Side chain changes in a minibinder against Thioesterase-3

The target was Thioesterase-3 from Chitinibacteraceae, or possibly one domain of that protein. Its site consisted of an exposed beta strand and a neighbouring patch of helix and loop.

Target sequence: MPFRTEIKVRGYHLDLYGHVNNARYLEFLEEARWGMMESHGDLEWFMQRQYALVVSRIDIRYKRPATMGDLLVVETRSGAMGERHVIVEQRIVRADNGKVVAEADVTVAVIHADVQGALPMQGDIAERFQLLAGE

Starting minibinder, 91 residues: SLELVIRLGDFELSVEADRREAVLRAEYDGPPILTFRMDPSMLRKQLDVFIDIFEKMAEELGLDLREAKEVAARFRREYGEFVRRVEERYG

Here is the predicted structure of the unmutated complex.
């Protein structure tokens, strides 16, 4: 089951055309990733080990606008795992009709100040992201 | 389709569009780090968001921010004319 984050569209989200500013969708996606990590205790686990999460790639597809008063649901899940990254799959839908507003694939790597480059997706790090895939 | 490509150092910013889809990409010495896919009618309003996110990613990834800002500035200077051409060809 993907992690679900509700976002109510407010006036300050809108551009001059009355639609949600496209930068706001990226902010909604980020909020949802933070919420997912906080709800499972993973954020604290990473912080205790001085790991940081870095976004190395964003692929976003804008499909439909959203407007004042819409209730949006951001669905977030851990997807395909590579050797040194994981793809976090996200989708924004309207709660009232389920129509897709935007979809994104966000590539995330784990880093540590004492290690050059992204850490391998192995052991406990990989296990944490596998749990977020909803197994 | 129509395409605009601006390169500086290891950076490449591009936009490609046809009647059905437009794609903005930023690459650094390899595969894209940022891709926006949209309906071509959105091209005019997406540039500022794309550049803002690209520059933030360049900074966070430790890339050459001065070159990132310069390639973005060059891309911005050419973008308006590109969109006009898309609208003339496919509009």
């Amino acid at each position: 089951m993907p992690f679900r984050t509700e976002i109510k569209v407010r006036g300050y989200h809108l551009d001059l055309y009355g639609h949600v500013n496209n930068a706001r969708y990226l902010e909604f996606l980020e909020e949802a990733r933070w919420g997912m990590m906080e709800s499972h205790g993973d954020l604290e686990w990473f912080m205790q080990r001085q790991y940081a999460l870095v976004v190395s790639r964003i692929d976003i597809r804008y499909k439909r606008p959203a407007t004042m008063g819409d209730l949006l649901v951001v669905e977030t899940r851990s997807g395909a795992m590579g050797e040194r990254h994981v793809i976090v799959e996200q989708r924004i839908v309207r709660a009232d009709n389920g129509k897709v507003v935007a979809e994104a694939d966000v590539t995330v790597a784990v880093i540590h100040a004492d290690v050059q480059g992204a850490l391998p997706m192995q052991g406990d790090i990989a296990e944490r992201f596998q749990l977020l895939a909803g197994e | 389709s129509l395409e605009l490509v601006i390169r500086l150092g290891d950076f490449e910013l591009s936009v490609e569009a046809d009647r059905r889809e437009a794609v903005l990409r930023a690459e650094y010495d390899g595969p894209p780090i940022l891709t926006f896919r949209m309906d071509p009618s959105m091209l005019r309003k997406q540039l500022d968001v794309f550049i803002d996110i690209f520059e933030k990613m360049a900074e966070e990834l430790g890339l050459d921010l001065r070159e990132a800002k310069e390639v973005a500035a060059r891309f911005r200077r050419e973008y308006g004319e590109f969109v006009r051409r898309v609208e003339e060809r496919y509009g």

All structures were computed, and each change in binding reflects how a prediction rated the variant's interface, with nothing measured experimentally.

In the starting model, the binder's fourth strand ran alongside the target's strand, with binder Ile33, Thr35 and Arg37 forming backbone hydrogen bonds to target Ile58, Ile60 and Tyr62. Side chains alternate between the faces of a strand, so binder Leu34 and Phe36 met a largely hydrophobic surface, while Thr35 and Arg37 lay on the charged face bearing target Arg57, Asp59 and Arg61. The binder's first helix covered target Asn22, Ala23 and Leu26.

The first variant was P31V/F36W. Binder Pro31, in a loop, had only grazed target Arg57, whereas Phe36 had rested against target Leu26, Ile60 and Tyr62. Predicted binding deteriorated sharply, and the starting design was kept. The variant could not be placed reliably on the target. Tryptophan may have been too bulky for the space, but its effect could not be separated from that of losing the proline.

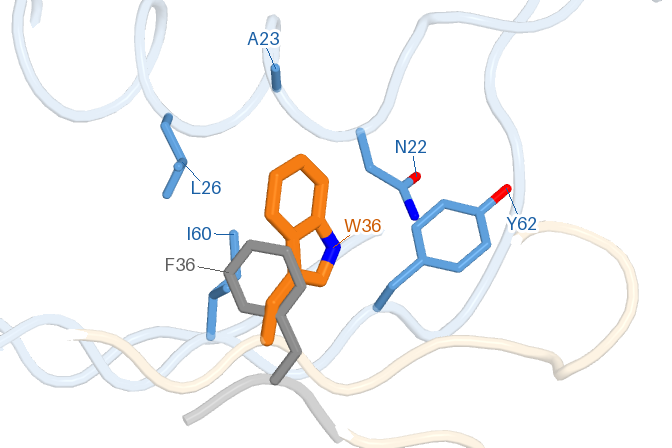
F36W, with the old side chain in gray, the new one in orange, and target residues including Leu26, Ile60 and Tyr62 in blue. Here and below, any dashes link polar atoms that lie close in one sampled model; the text follows the consensus of the predictions, so the two can differ.

F36R changed the same phenylalanine alone, taking its ring away from target Leu26, Ile60 and Tyr62. As a result, computed affinity fell steeply, and no dependable arrangement of the complex emerged. A long, positively charged side chain was probably hard to accommodate on a surface with no acidic partner for it.

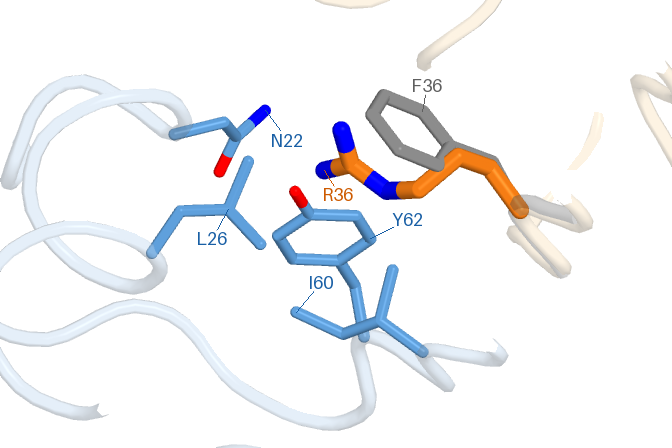
F36R, laid onto the earlier design's pose, near target Leu26, Ile60 and Tyr62.

T35Y replaced binder Thr35, which had touched target Asp59 while its backbone paired with Ile58 and Ile60. Introducing it greatly decreased predicted affinity. The tyrosine kept those interactions and also reached target Arg57, so the contacts did not explain the loss. One possibility is that this position prefers a compact side chain branched at the beta carbon, a shape that favors an extended backbone.

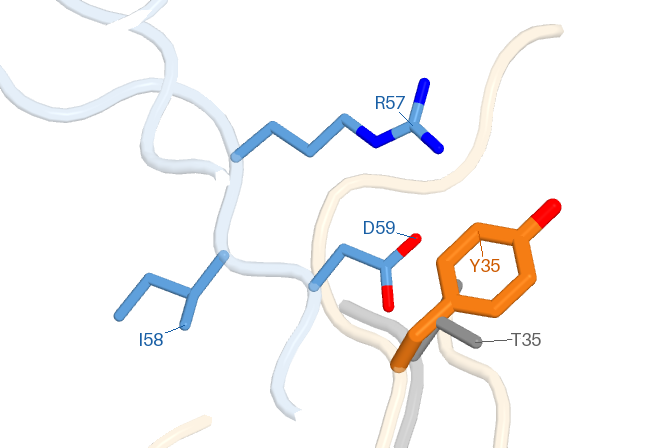
T35Y beside target Arg57, Ile58 and Asp59.

L34D put an acid in place of binder Leu34, which had leaned on target Ile58. This variant was predicted to be a much weaker binder than the starting design, and its position on the target was uncertain. Burying a carboxylate against isoleucine would strip away its water without supplying a polar partner, and aspartate also tends to form strands poorly.

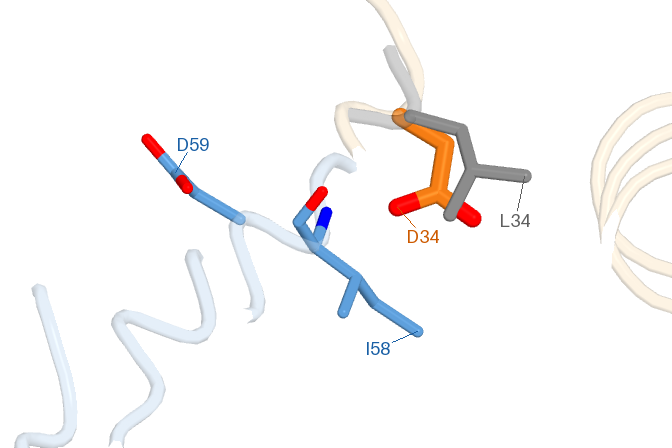
L34D, superimposed on the earlier design's pose, with target Ile58 and Asp59.

I33R/L34N altered two binder residues that met target Ile58, Ile33 through its backbone and Leu34 through its side chain. Modelled binding deteriorated severely, leaving no trustworthy contacts to inspect. Asparagine is uncharged, so polarity alone may be unwelcome at position 34, although the arginine could also have done harm near target Arg57.

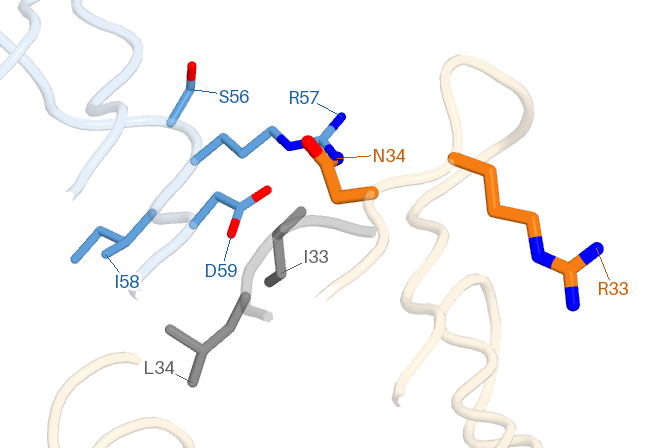
I33R/L34N, laid onto the earlier design's pose, along target Ser56 to Asp59.

T35I returned to binder Thr35, the neighbour of target Asp59, and exchanged its hydroxyl for an ethyl group. Predicted affinity increased as a result, making this the best design so far. Ile35 still touched Asp59 and made the same backbone bonds to target Ile58 and Ile60. With no new contact to account for the gain, a plausible reading is that isoleucine preserved beta branching while offering more nonpolar surface to steady the paired strands.

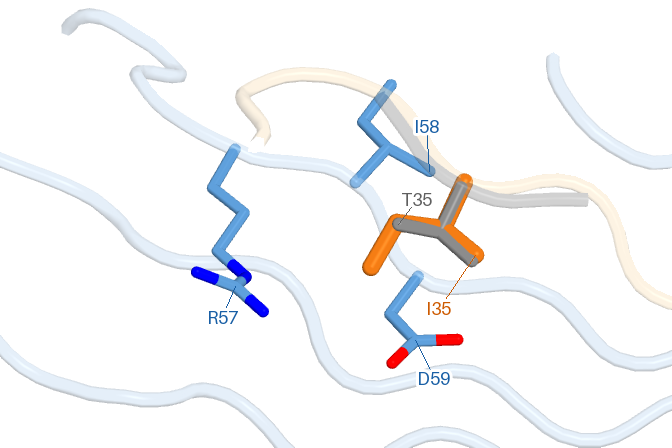
T35I opposite target Arg57, Ile58 and Asp59.

I35R/K45E was built on that design. Binder Ile35 had lain against target Asp59, and Lys45, on the binder's helix, had formed a salt bridge with target Asp15 and touched Tyr17. Introducing the pair lowered expected affinity, and neither substitution was kept. Arg35 retained the backbone bonds and gained a salt bridge to Asp59, but Glu45 brought a negative charge close to Asp15. Repulsion there, the loss of branching at position 35, or both may have outweighed the new bridge.

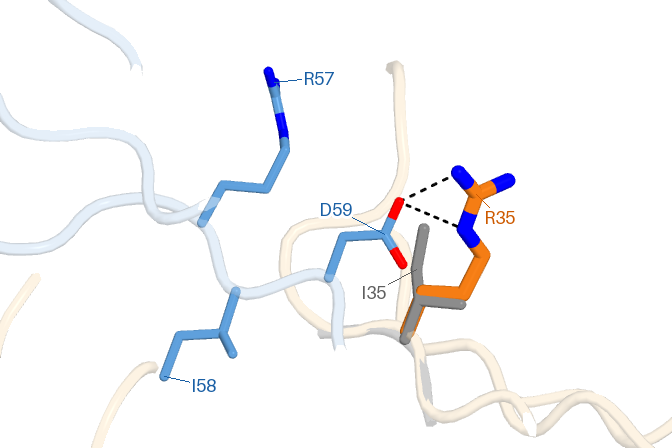
I35R with target Arg57, Ile58 and Asp59.

F36E placed an acid where binder Phe36 had contacted target Leu26, Ile60 and Tyr62. The variant was a stronger predicted binder, and F36E joined T35I in the best design so far. Glu36 gave up Leu26 but stayed against Ile60 and Tyr62, and it formed a hydrogen bond with the tyrosine. Binder Met38 took over from Met42 in touching Tyr62, while binder Gln46 lost its close packing with target Asn22. Glutamate probably suited the spot because its methylene groups could cover nonpolar surface while its carboxylate accepted a bond from the tyrosine hydroxyl. A site that rejects one charged residue can still favor another.

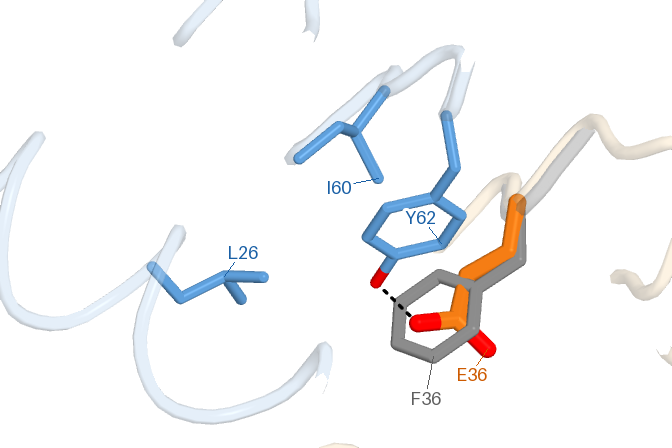
F36E among target Leu26, Ile60 and Tyr62.

P32S/I53M combined a change at binder Pro32, a loop residue that had brushed target Arg57, with one at Ile53, a helix residue resting on target Leu26. Predicted binding improved, and both substitutions were carried forward. Ser32 made only glancing contact with target Ser56 and Arg57, Met53 remained on Leu26, and binder Lys56 gained a salt bridge to target Glu30. The flexible methionine or the freer loop may have let the helix settle differently, but neither was tested alone.

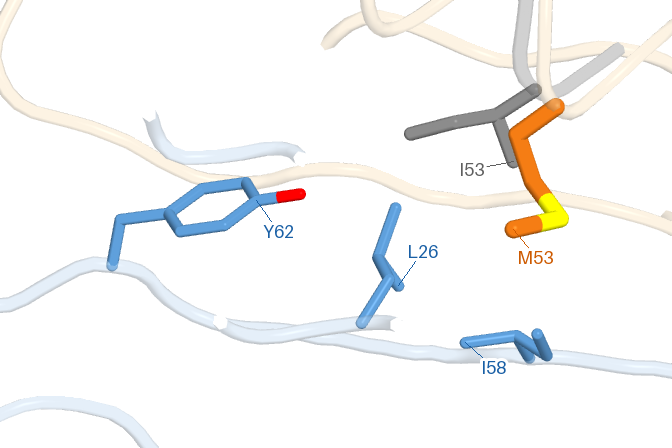
I53M near target Leu26, Ile58 and Tyr62.

K56P replaced the binder lysine that now paired with target Glu30. Computed affinity dropped heavily as a result, and the substitution was discarded. No convincing bound structure was obtained. Proline cannot make the salt bridge and lacks the backbone amide hydrogen needed within a helix, so it may have disturbed both the contact and the fold.

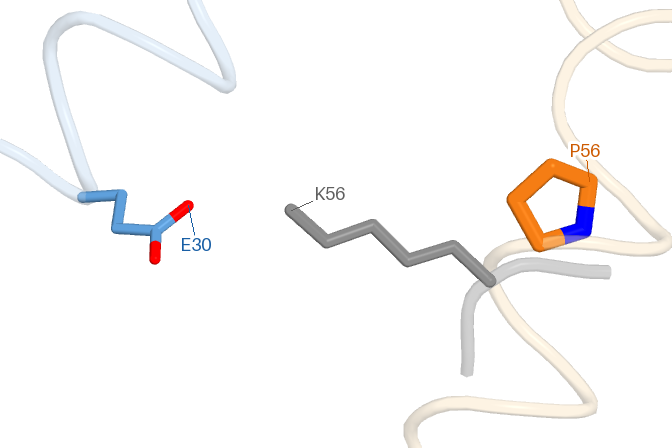
K56P, superimposed on the earlier design's pose, with target Glu30.

I33Q changed binder Ile33, whose contact had been a backbone hydrogen bond with target Ile58. Introducing it markedly reduced predicted affinity. Gln33 kept that bond and added others to the backbone of target Ser56 and to Arg57, and binder Leu34 reached target Leu26. However, binder Val49 and Met53 lost contact with target Ala23 and Leu26, respectively, and a salt bridge from binder Glu21 to target Arg61 disappeared. The extra bonds at one end of the strand seem to have come at the cost of the helix's fit.

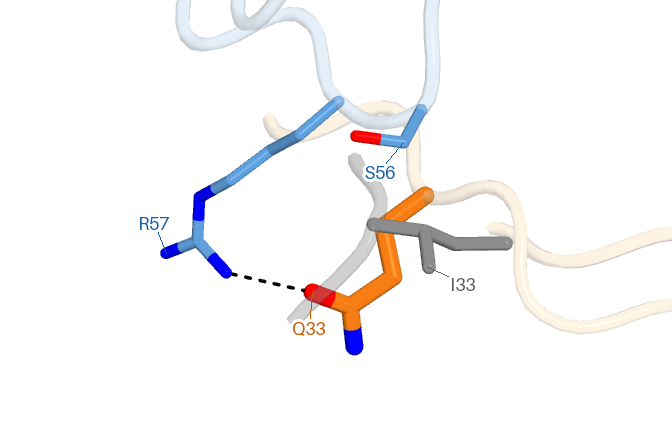
I33Q beside target Ser56 and Arg57.

L34A/Q46Y shortened binder Leu34, which had covered target Ile58, and enlarged binder Gln46, which had hydrogen bonded to target Asn22. The variant was expected to bind far more weakly than the best design so far, and its placement was unresolved. Alanine may have left a gap over Ile58, or tyrosine may have crowded Asn22.

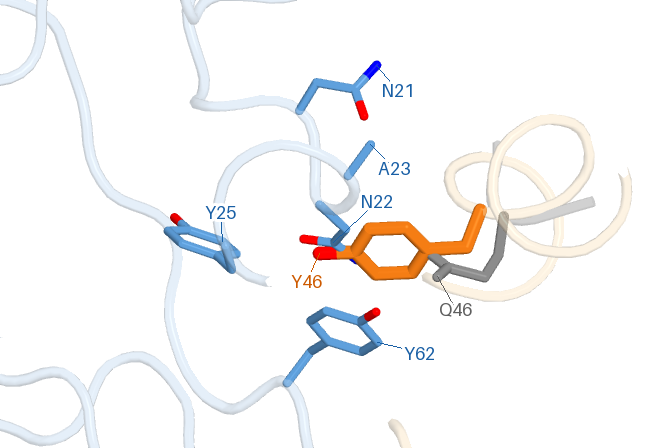
Q46Y, laid onto the earlier design's pose, near target residues including Asn21, Asn22 and Ala23.

I35V trimmed one carbon from binder Ile35, next to target Asp59. Modelled binding remained comparable, and isoleucine was retained. Valine preserved the backbone bonds and the Asp59 contact. Elsewhere, binder Ser32 gained a hydrogen bond to target Arg57, while binder Arg37 came close to that same positive residue. The result supported the idea that a nonpolar, beta-branched shape mattered more here than exact size.

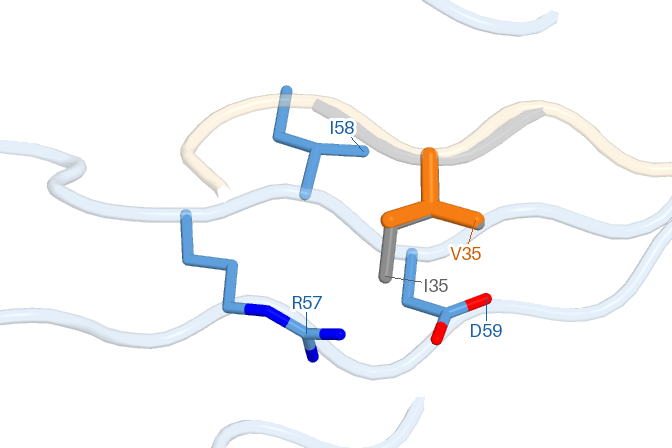
I35V opposite target Arg57, Ile58 and Asp59.

I35T/K45S restored the original threonine beside target Asp59 and replaced the binder lysine that had engaged target Asp15 and Tyr17. As a result, predicted affinity decreased. Thr35 added a hydrogen bond to Asp59, but Ser45 made no lasting contact. Although binder Gln46 moved back against target Asn22, the binder lost the Glu36 hydrogen bond to Tyr62 and the salt bridges from Glu21 to Arg61 and from Arg37 to Asp59. Threonine had already fared worse than isoleucine on its own, so the decline could not be assigned simply to losing the lysine.

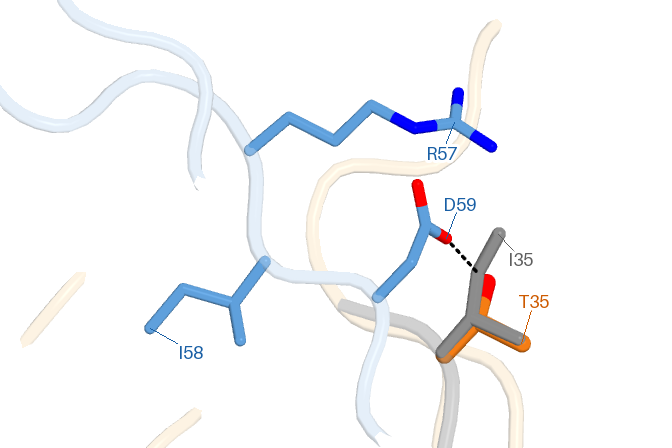
I35T with target Arg57, Ile58 and Asp59.

E21D/E36K shortened binder Glu21, the loop partner of target Arg61, and reversed the charge of Glu36, which had touched target Ile60 and bonded to Tyr62. Introducing them greatly lowered computed affinity, and the complex could not be modelled with confidence. Lysine cannot accept a hydrogen bond as glutamate does, and the outcome echoed F36R, though the shorter reach of Asp21 may also have contributed.

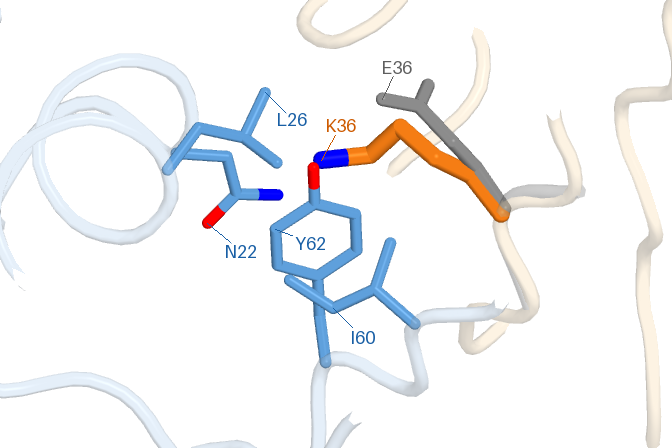
E36K, superimposed on the earlier design's pose, near target Leu26, Ile60 and Tyr62.

K56H put histidine in place of binder Lys56, the salt bridge partner of target Glu30. This variant was a much weaker predicted binder than the best design so far. His56 found no consistent partner on the target, and binder Glu21 lost its bridge to target Arg61, although binder Gln46 regained packing with target Asn22. Histidine is shorter than lysine and mostly neutral, yet far less disruptive to a helix than proline, which suggested that reach and positive charge themselves mattered here.

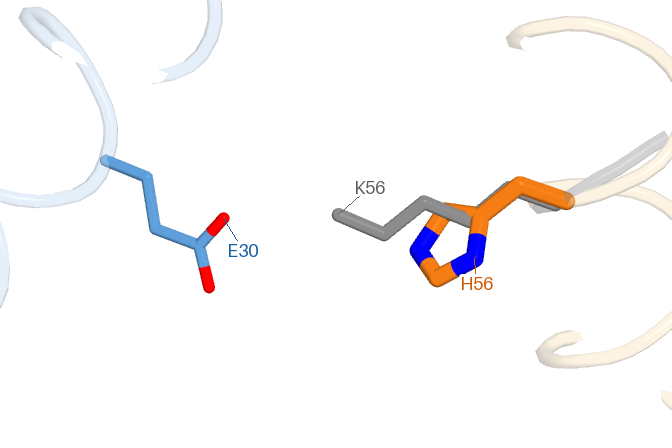
K56H with target Glu30.

The best design overall was P32S/T35I/F36E/I53M. It was predicted to bind far better than the starting design, and its interface was modelled with confidence.

Final sequence: SLELVIRLGDFELSVEADRREAVLRAEYDGPSILIERMDPSMLRKQLDVFIDMFEKMAEELGLDLREAKEVAARFRREYGEFVRRVEERYG

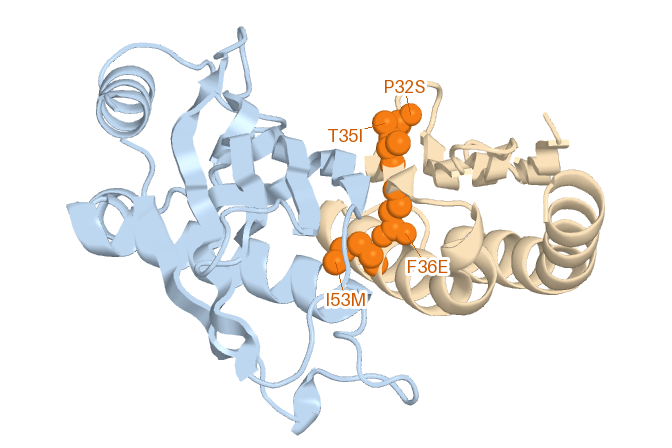
The whole final complex, with the target in pale blue, the binder in pale orange and the side chains of P32S/T35I/F36E/I53M as orange spheres.

Against this target, the predictions favored a binder strand paired with the backbone of target Ile58, Ile60 and Tyr62. Along that strand they preferred isoleucine at position 33, leucine at 34 over target Ile58, isoleucine or valine at 35, and glutamate at 36 to bond with target Tyr62. On the binder's helix, the favored design set nonpolar Val49, Met53 and Met57 against target Ala23, Leu26 and Ile58, with Gln46 bonded to Asn22. Salt bridges surrounded this core, from binder Lys56, Lys45, Arg37 and Glu21 to target Glu30, Asp15, Asp59 and Arg61, respectively, with the most direct evidence for Lys56.

The predictions argued against a positive charge at binder position 36, polar residues at 33 or 34, tyrosine at 35, and proline or histidine at 56. They also gave little reason to pursue an extra hydrogen bond or salt bridge when it came with the loss of contacts elsewhere in the interface.